Scientist: The target is a transferase hexapeptide repeat protein from Leptonema, possibly just one domain of it.
Target sequence: MSKGFSLEDSPNHRCVNAQPDSVFLHPSSSVIGNVTLGEHCSIWPSTVLRADLGAIEIGRGVNIQDGSILHTDSGGRLTIGDYTLVGHKVMLHGCSIGRACLVGIGTIVLDGAQIGDGAMITAGCLIRGGMKIPPFALVVAKDGDVKVYENKARTLLTVMGSLEYIRLARRYEKGEFGPVSSEEHNASEVEARRILKEMFDRDFK
Starting antibody Fv: VH: EVQLQQSGAELVKPGASVKLSCTSSGFSSTLFYNQWVKQRPEEGLEWIGRIYPFTENIKYDPKFQGKATITVDTSSNTAYLQLNSLTSEDTALYYCTRGYTSLYTSVQYWGQGTLVTVSA VL: DIQMTQSPASLSASVGETVTITCRASGNVNIFVSWFQQKQGKSPQLLVYSASKLADGVPSRFSGSGSGTQYSLKINSLQPEDFGTYYCQHLNLKNRTFGGGTKLEIK

Backbone model:
Amino acid sequence: MSKGFSLEDSPNHRCVNAQPDSVFLHPSSSVIGNVTLGEHCSIWPSTVLRADLGAIEIGRGVNIQDGSILHTDSGGRLTIGDYTLVGHKVMLHGCSIGRACLVGIGTIVLDGAQIGDGAMITAGCLIRGGMKIPPFALVVAKDGDVKVYENKARTLLTVMGSLEYIRLARRYEKGEFGPVSSEEHNASEVEARRILKEMFDRDFK
Amino acid sequence: EVQLQQSGAELVKPGASVKLSCTSSGFSSTLFYNQWVKQRPEEGLEWIGRIYPFTENIKYDPKFQGKATITVDTSSNTAYLQLNSLTSEDTALYYCTRGYTSLYTSVQYWGQGTLVTVSA
Amino acid sequence: DIQMTQSPASLSASVGETVTITCRASGNVNIFVSWFQQKQGKSPQLLVYSASKLADGVPSRFSGSGSGTQYSLKINSLQPEDFGTYYCQHLNLKNRTFGGGTKLEIK
């Protein structure tokens, strides 16, 4: 082979792993290297998943919203559990995010951090390296740090949001835009309750 | 507990159409796929296509474009496969299957199969 | 389109032996390779998903491996109930295919 990788031969979506046929990759996103996406995942405009030195593993039904950047160091792993919602302009580096989490707009999560299942990280948080966030916690930015409120996350709303992104991805494929109907919203709530009952064996408000 | 019950065997003439059904019990997730698989006598498995009921998003293998139509009725938990313009090549056992696969788990159920015989 | 070439097409082995069945993709594929067992007159059953993970209830004598274009199913210490036909399946954004199958006969 006279040449390896060249910039002229670099499509936006060049990863070593094929992805399930239900995955949505917006044309302006970049998915590079050892990236594995579960069924129903969606990757939104200007988002970068770069697994050139390590691995990125994304569970089922996850959405990675506009302008977010995911990376990890040499030999590292970045993992995201099923039905997690990653808001706009989030930075994830070498961390582990549980299932059914919300990572709010503009949040930064650093190497070795572990976000428990069902946690809700509000906008603009900095989750320092190695921090452990309890399951179902609500995390709020405060005075350059975070404040953690145990068992205060509204996890049902998170999963409903993730389901609405699954629907939105299919609308993008058809060129259809507009608000979610009340019927669609109710269907998302019914399915979200089923998912959460199966995952955690309990009812959510 | 989870069961997929397929409709009974079909004997049909060339050029006709047939509609097969597959009803789920004990299983109601609309984010699980419904898919159909063909197996001709003494031959291998051929993937026909799948639908996700939550979005009604459908994909077909190119060989089955125009031959097969997959639909669902979520109120009855029933998936359908319609086969058009039947020929002897369509004589086969048709399976339905439902489930999902993630990075860390897989759930998959198969129906008993429906034999379609196309004879002149 | 990506094609899946499964080998061997048939295989005979004795109870207690170890066998390996392979599946080669015509292009780079990923961990979304599954292996199925089909006994005569029965529906296929999932054995392995995501290349190497065992489905619930599958005995540990079954194992899957592989990456890139090469995938294998290994059966250690064959049992009489292991005969049948084995299929690999790959799916990606472009297409899905089954391998041609491997008929395993115990003897």
Where is the site?

Colleague: It spans loops and strands around D21, H40 and R60, plus a helical surface carrying L163, R167 and E191. Target residues have no prefix, while H: and L: mark the antibody's heavy and light chains, each numbered sequentially. All structures and binding outcomes here are predicted, not measured.

Scientist: Is the H:Y52H/H:T55S/L:L93P variant predicted to strengthen or weaken binding?

Colleague: To weaken it greatly. At the start, H:Y52 rests against S22 and H40, H:T55 meets R170, and L:L93 forms a backbone hydrogen bond with Q19. The variant has no reliable placement. Proline lacks a backbone NH and restricts loops, but any of these substitutions could be responsible.

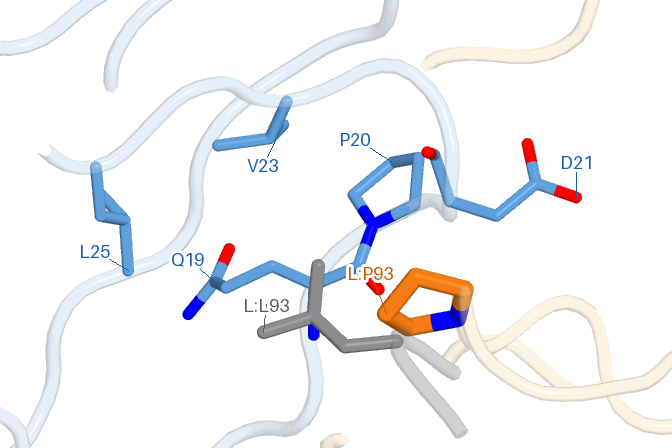
L:L93P overlaid on the earlier pose near Q19, P20 and D21, with the old side chain gray, the new one orange and target residues blue. The close-ups each come from a single predicted structure, whose polar contacts are dashed; some don't hold up in repeat predictions, and the text doesn't count them.

Scientist: Claim: H:S29P/L:N28R/L:L91A and the running best, still the starting design, bind about equally. True or false?

Colleague: False; predicted binding is far worse, with no dependable pose. H:S29 hydrogen-bonded to E191, L:L91 grazed A18 and Q19, and L:N28 had no consistent contact. Proline may distort CDR-H1, though its effect is not isolated.

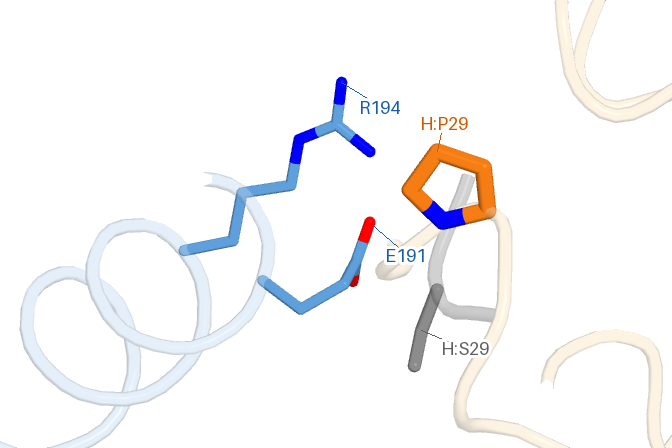
H:S29P beside E191 and R194.

Scientist: Might H:Y52G/L:L91F/L:R96H be expected to bind more poorly?

Colleague: Yes, much poorer binding is expected, and the placement is uncertain. Glycine removes the ring lying against H40, and mostly neutral histidine is an unlikely replacement for L:R96 in its salt bridge with D21. Either could matter, as could the added bulk at L:91.

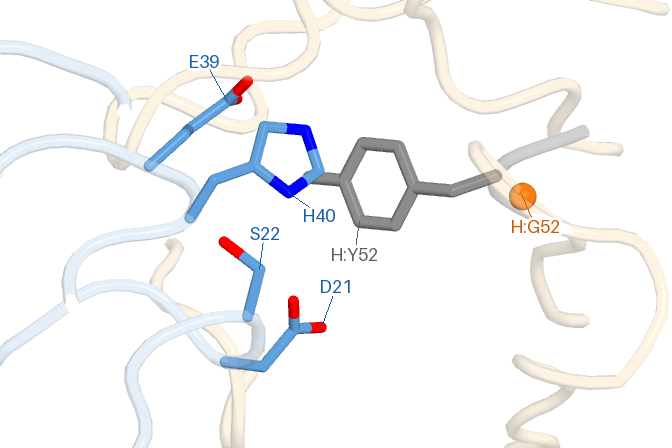
H:Y52G overlaid on the earlier pose near D21, S22, E39 and H40.

Scientist: Claim: H:Y52F is a better binder than the running best. Agree or disagree?

Colleague: Agree, it is predicted to bind better and becomes the running best. Without its hydroxyl, the CDR-H2 ring leaves S22 but stays against H40. H:Y33 gains a hydrogen bond to H40, and the H:T101 backbone gains one to E39. H:L31 gives up H40 and Y83 while reaching I195. Removing the hydroxyl apparently lets neighboring residues settle more favorably.

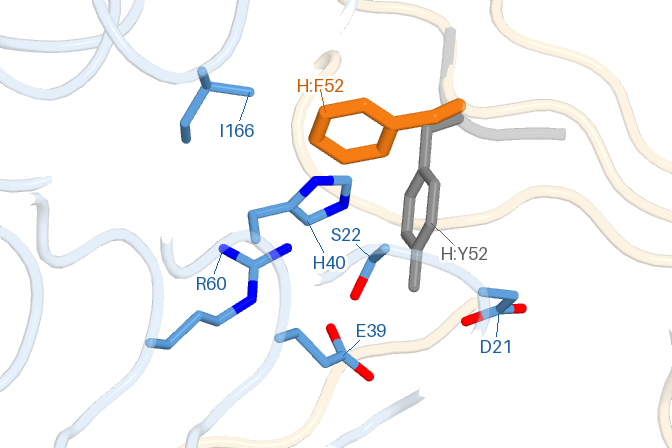
H:Y52F among S22, E39, H40 and I166.

Scientist: True or false: H:T101N would outperform the running best.

Colleague: False, they roughly tie in the prediction, so H:T101 stays. Its backbone hydrogen bond to E39 gives way to glancing contact with E39 and R60, suggesting that this CDR-H3 bond is not essential.

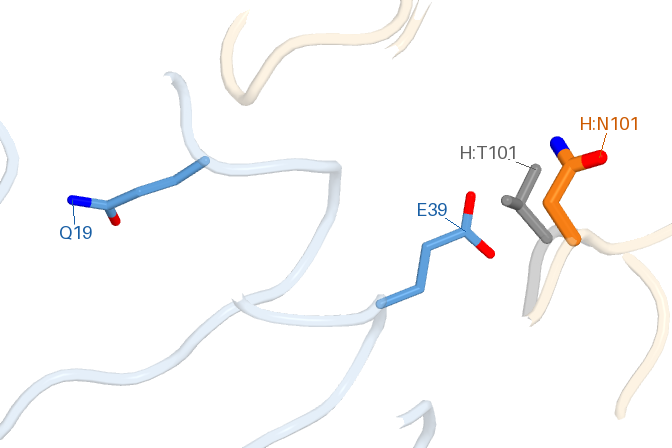
H:T101N near Q19 and E39.

Scientist: In what direction, if any, would L:K94S move binding?

Colleague: Downward, by the prediction. The CDR-L3 lysine had no lasting contact, and serine merely brushes D21. H:F54 loses S188, while H:F27 gains R194 and E198. These contacts don't clearly explain the decline, though positive charge near acidic D21 may be useful.

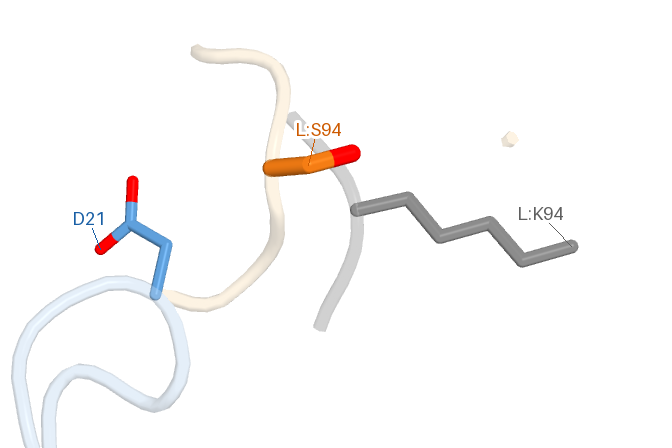
L:K94S near D21.

Scientist: Is H:T55A/L:L93K predicted to strengthen or weaken binding?

Colleague: To strengthen it, and both substitutions carry forward. Alanine meets R170 as threonine did, and lysine only skims P20, as leucine did in the running best. The gains lie elsewhere: H:K59 forms a salt bridge with D21, H:F52 reaches I166 and H:Y33 touches D21. CDR-H2 may sit more snugly, but neither substitution can be credited alone.

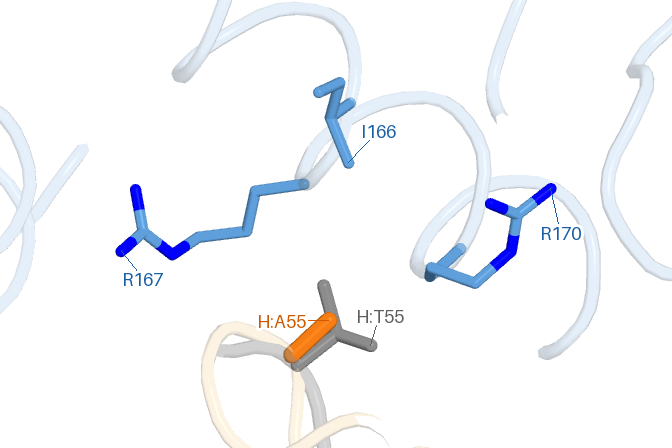
H:T55A beside I166, R167 and R170.

Scientist: Claim: H:S28Y/H:S29G/H:Y33N and the running best bind about equally. True or false?

Colleague: False; the variant is computed to bind better and becomes the running best. H:28 remains peripheral near R194, glycine drops the H:S29 hydrogen bond to E191, and asparagine trades the H:Y33 contacts with D21, E39 and H40 for a faint touch on D21. Those losses don't explain an improvement. Perhaps CDR-H1 adopts a more comfortable shape.

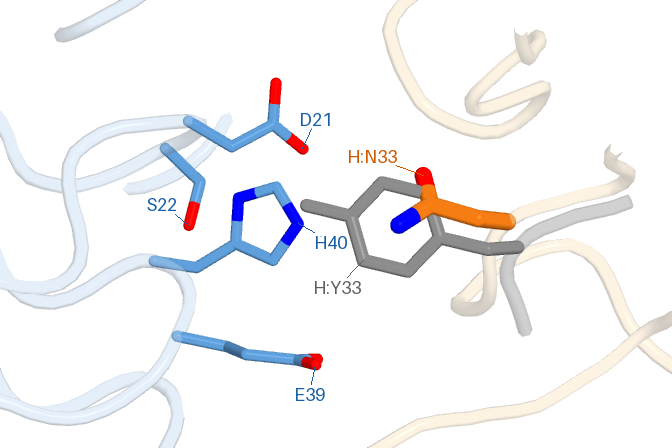
H:Y33N near D21, E39 and H40.

Scientist: Might H:T101E/L:N92L be expected to bind more poorly?

Colleague: Yes, far poorer binding is expected. Glutamate loses the backbone hydrogen bond to E39 and brings negative charge near that acidic residue. Leucine lies against A18, whereas L:N92 grazed P20 and D21. The H:K59 salt bridge with D21 disappears, as do the contacts of H:F52 with I166 and L:I31 with N17.

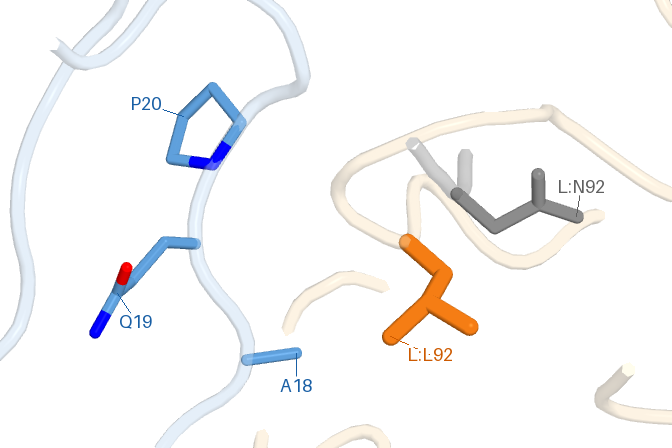
L:N92L beside A18, Q19 and P20.

Scientist: Claim: L:N92L alone is a better binder than the running best. Agree or disagree?

Colleague: Disagree; it is predicted to bind worse. Leucine again meets A18, and L:K93 gains a backbone hydrogen bond with Q19. However, L:I31 and L:F32 lose N17, and L:L91 loses P20, so the new contact seems to disturb the light chain's fit. The previous variant's larger drop suggests that H:T101E added harm, plausibly by repelling E39.

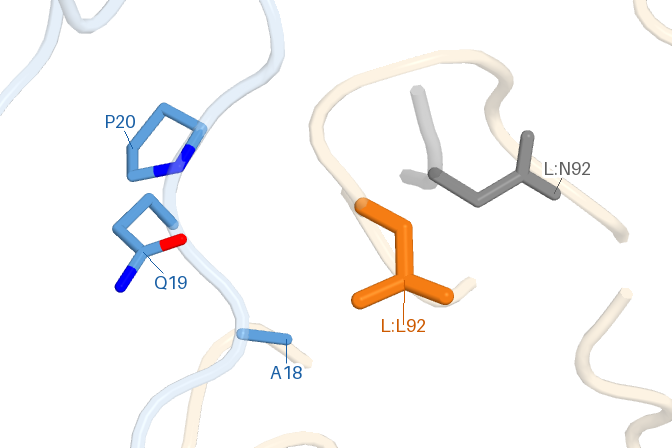
L:N92L with A18, Q19 and P20.

Scientist: True or false: H:Y28S/H:L31Y/H:F54H would outperform the running best.

Colleague: False, it is predicted to underperform badly, with no trustworthy pose. H:Y28 scarcely reached R194, but H:L31 nestled against L163, E191 and I195, and H:F54 covered L163, R167, S188 and E191. Tyrosine may crowd the leucine's space while histidine makes the neighboring contact more polar; their shares are unknown.

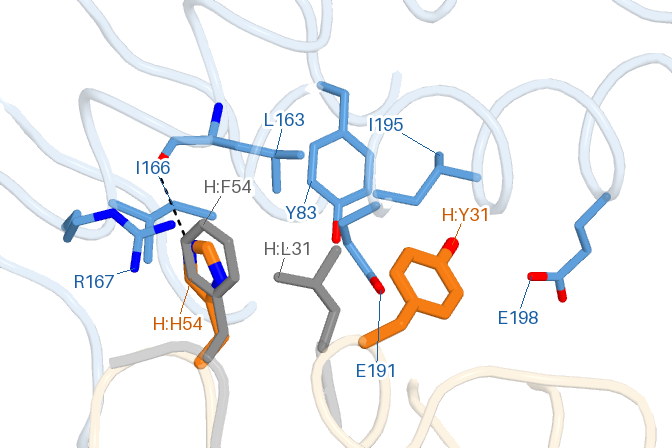
H:L31Y and H:F54H among L163, R167, E191 and I195.

Scientist: In what direction, if any, would H:F54H/H:T101I/H:Y104W move binding?

Colleague: Downward, according to the prediction. Histidine keeps L163 and R167, adding hydrogen bonds to them and contact with I166, but leaves S188 and E191. Isoleucine loses the backbone bond to E39. Tryptophan touches G59, abandoning the H:Y104 contacts with G81, D82 and R99. H:K59 also loses its bonds to D21, and H:S102 its bond to D82. The new hydrogen bonds apparently cannot offset these combined losses.

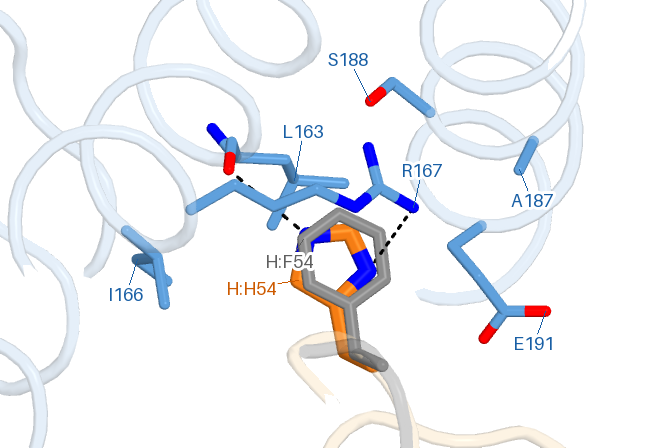
H:F54H beside L163, I166 and R167.

Scientist: Is H:F54Y/H:Y100K predicted to strengthen or weaken binding?

Colleague: To weaken it sharply. Tyrosine keeps L163, R167 and E191 and hydrogen-bonds to S188. Lysine contacts R60 as H:Y100 did, but puts positive charges together. The pose shifts, pulling H:N57 from R170 and breaking the H:K59 bonds to D21. The extra hydroxyl, the repulsion or both could be the cause.

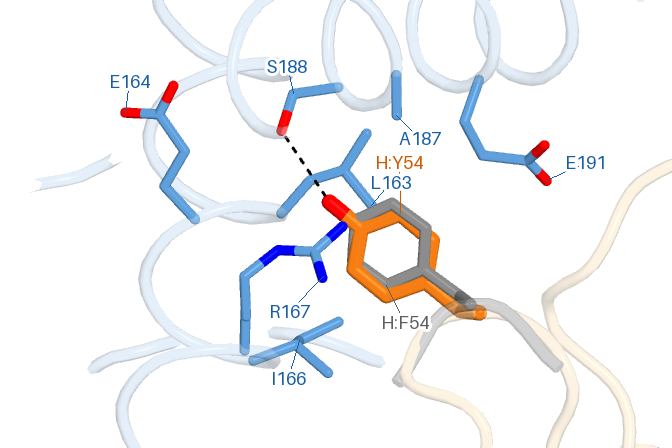
H:F54Y near L163, R167, S188 and E191.

Scientist: Claim: H:G29E/L:K53H and the running best bind about equally. True or false?

Colleague: False; modelled binding is far worse. Where glycine made little contact, glutamate brings a like charge close to E191. Histidine loses the L:K53 salt bridge with E57 and finds no stable partner. The H:T30 backbone bond to E191 and the H:K59 salt bridge go too. Both substitutions look electrostatically unfavorable, though neither is isolated.

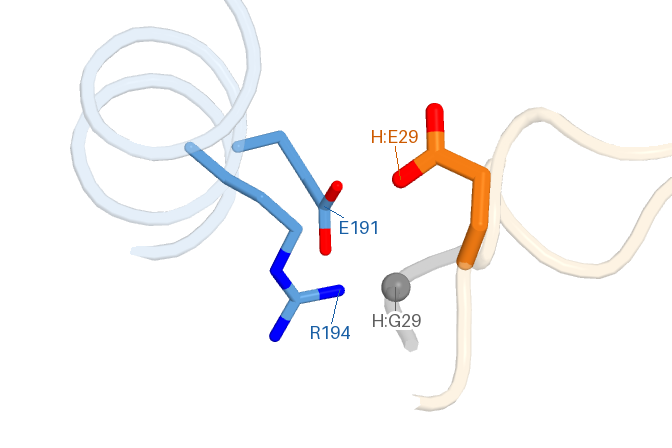
H:G29E near E191 and R194.

Scientist: Might H:F54D be expected to bind more poorly?

Colleague: Yes, much more poorly, and no convincing pose is predicted. Aspartate might seem a partner for R167, but it removes the ring covering L163 and puts a charge where phenylalanine touched E191. This lone substitution suggests that the patch needs a broad, uncharged surface.

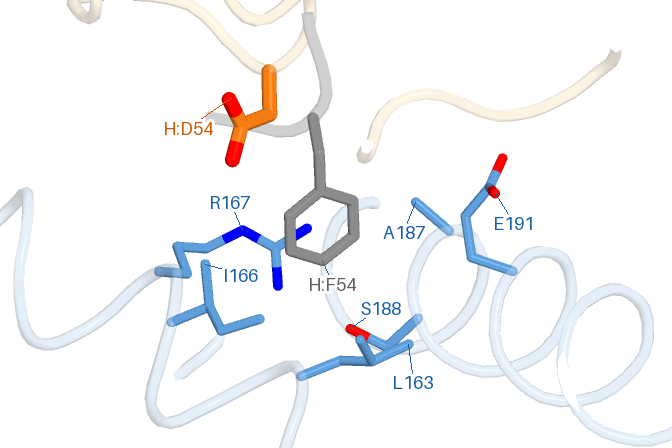
H:F54D overlaid on the earlier pose near L163, R167, S188 and E191.

Scientist: Which design is best overall?

Colleague: The one carrying H:S28Y/H:S29G/H:Y33N/H:Y52F/H:T55A/L:L93K. It is predicted to bind far better than the start, with a confidently modelled interface.
Final sequences: VH: EVQLQQSGAELVKPGASVKLSCTSSGFYGTLFNNQWVKQRPEEGLEWIGRIFPFAENIKYDPKFQGKATITVDTSSNTAYLQLNSLTSEDTALYYCTRGYTSLYTSVQYWGQGTLVTVSA VL: DIQMTQSPASLSASVGETVTITCRASGNVNIFVSWFQQKQGKSPQLLVYSASKLADGVPSRFSGSGSGTQYSLKINSLQPEDFGTYYCQHLNKKNRTFGGGTKLEIK

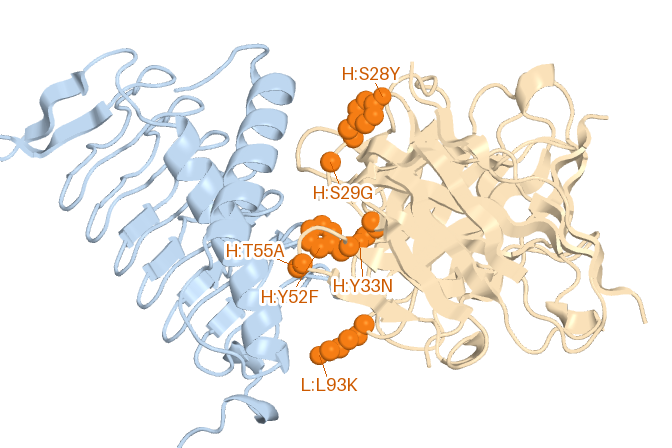
The whole final complex, with the target pale blue, the binder pale orange and side chains that differ from the start as orange spheres.

Scientist: What does this target want from a binder?

Colleague: The predictions favor hydrophobic side chains against the helical surface: H:L31 at L163 and I195, H:F54 at L163 and R167, and H:F52 between H40 and I166. The phenylalanines have the most direct support, from single substitutions.

They also favor positive partners for acidic residues: H:R50, H:K59 and L:R96 around D21, and L:K53 at E57. H:T30 supplies hydrogen bonding to E191 and H:S102 to D82, while aromatic H:Y100, H:Y104 and L:F32 cover R60, the D82 region and the N17 to P20 loop. Smaller residues at H:29, H:33 and H:55 suit the model, though each arrived with other substitutions.

The predictions argue against aspartate at H:54, leucine at L:92 and serine replacing L:K94. More tentatively, they discourage like charges near E39, E191 or R60, prolines in the contacting loops, and extra bulk at H:31. Above all, they favor preserving the overall fit, since a new local contact often comes with losses elsewhere.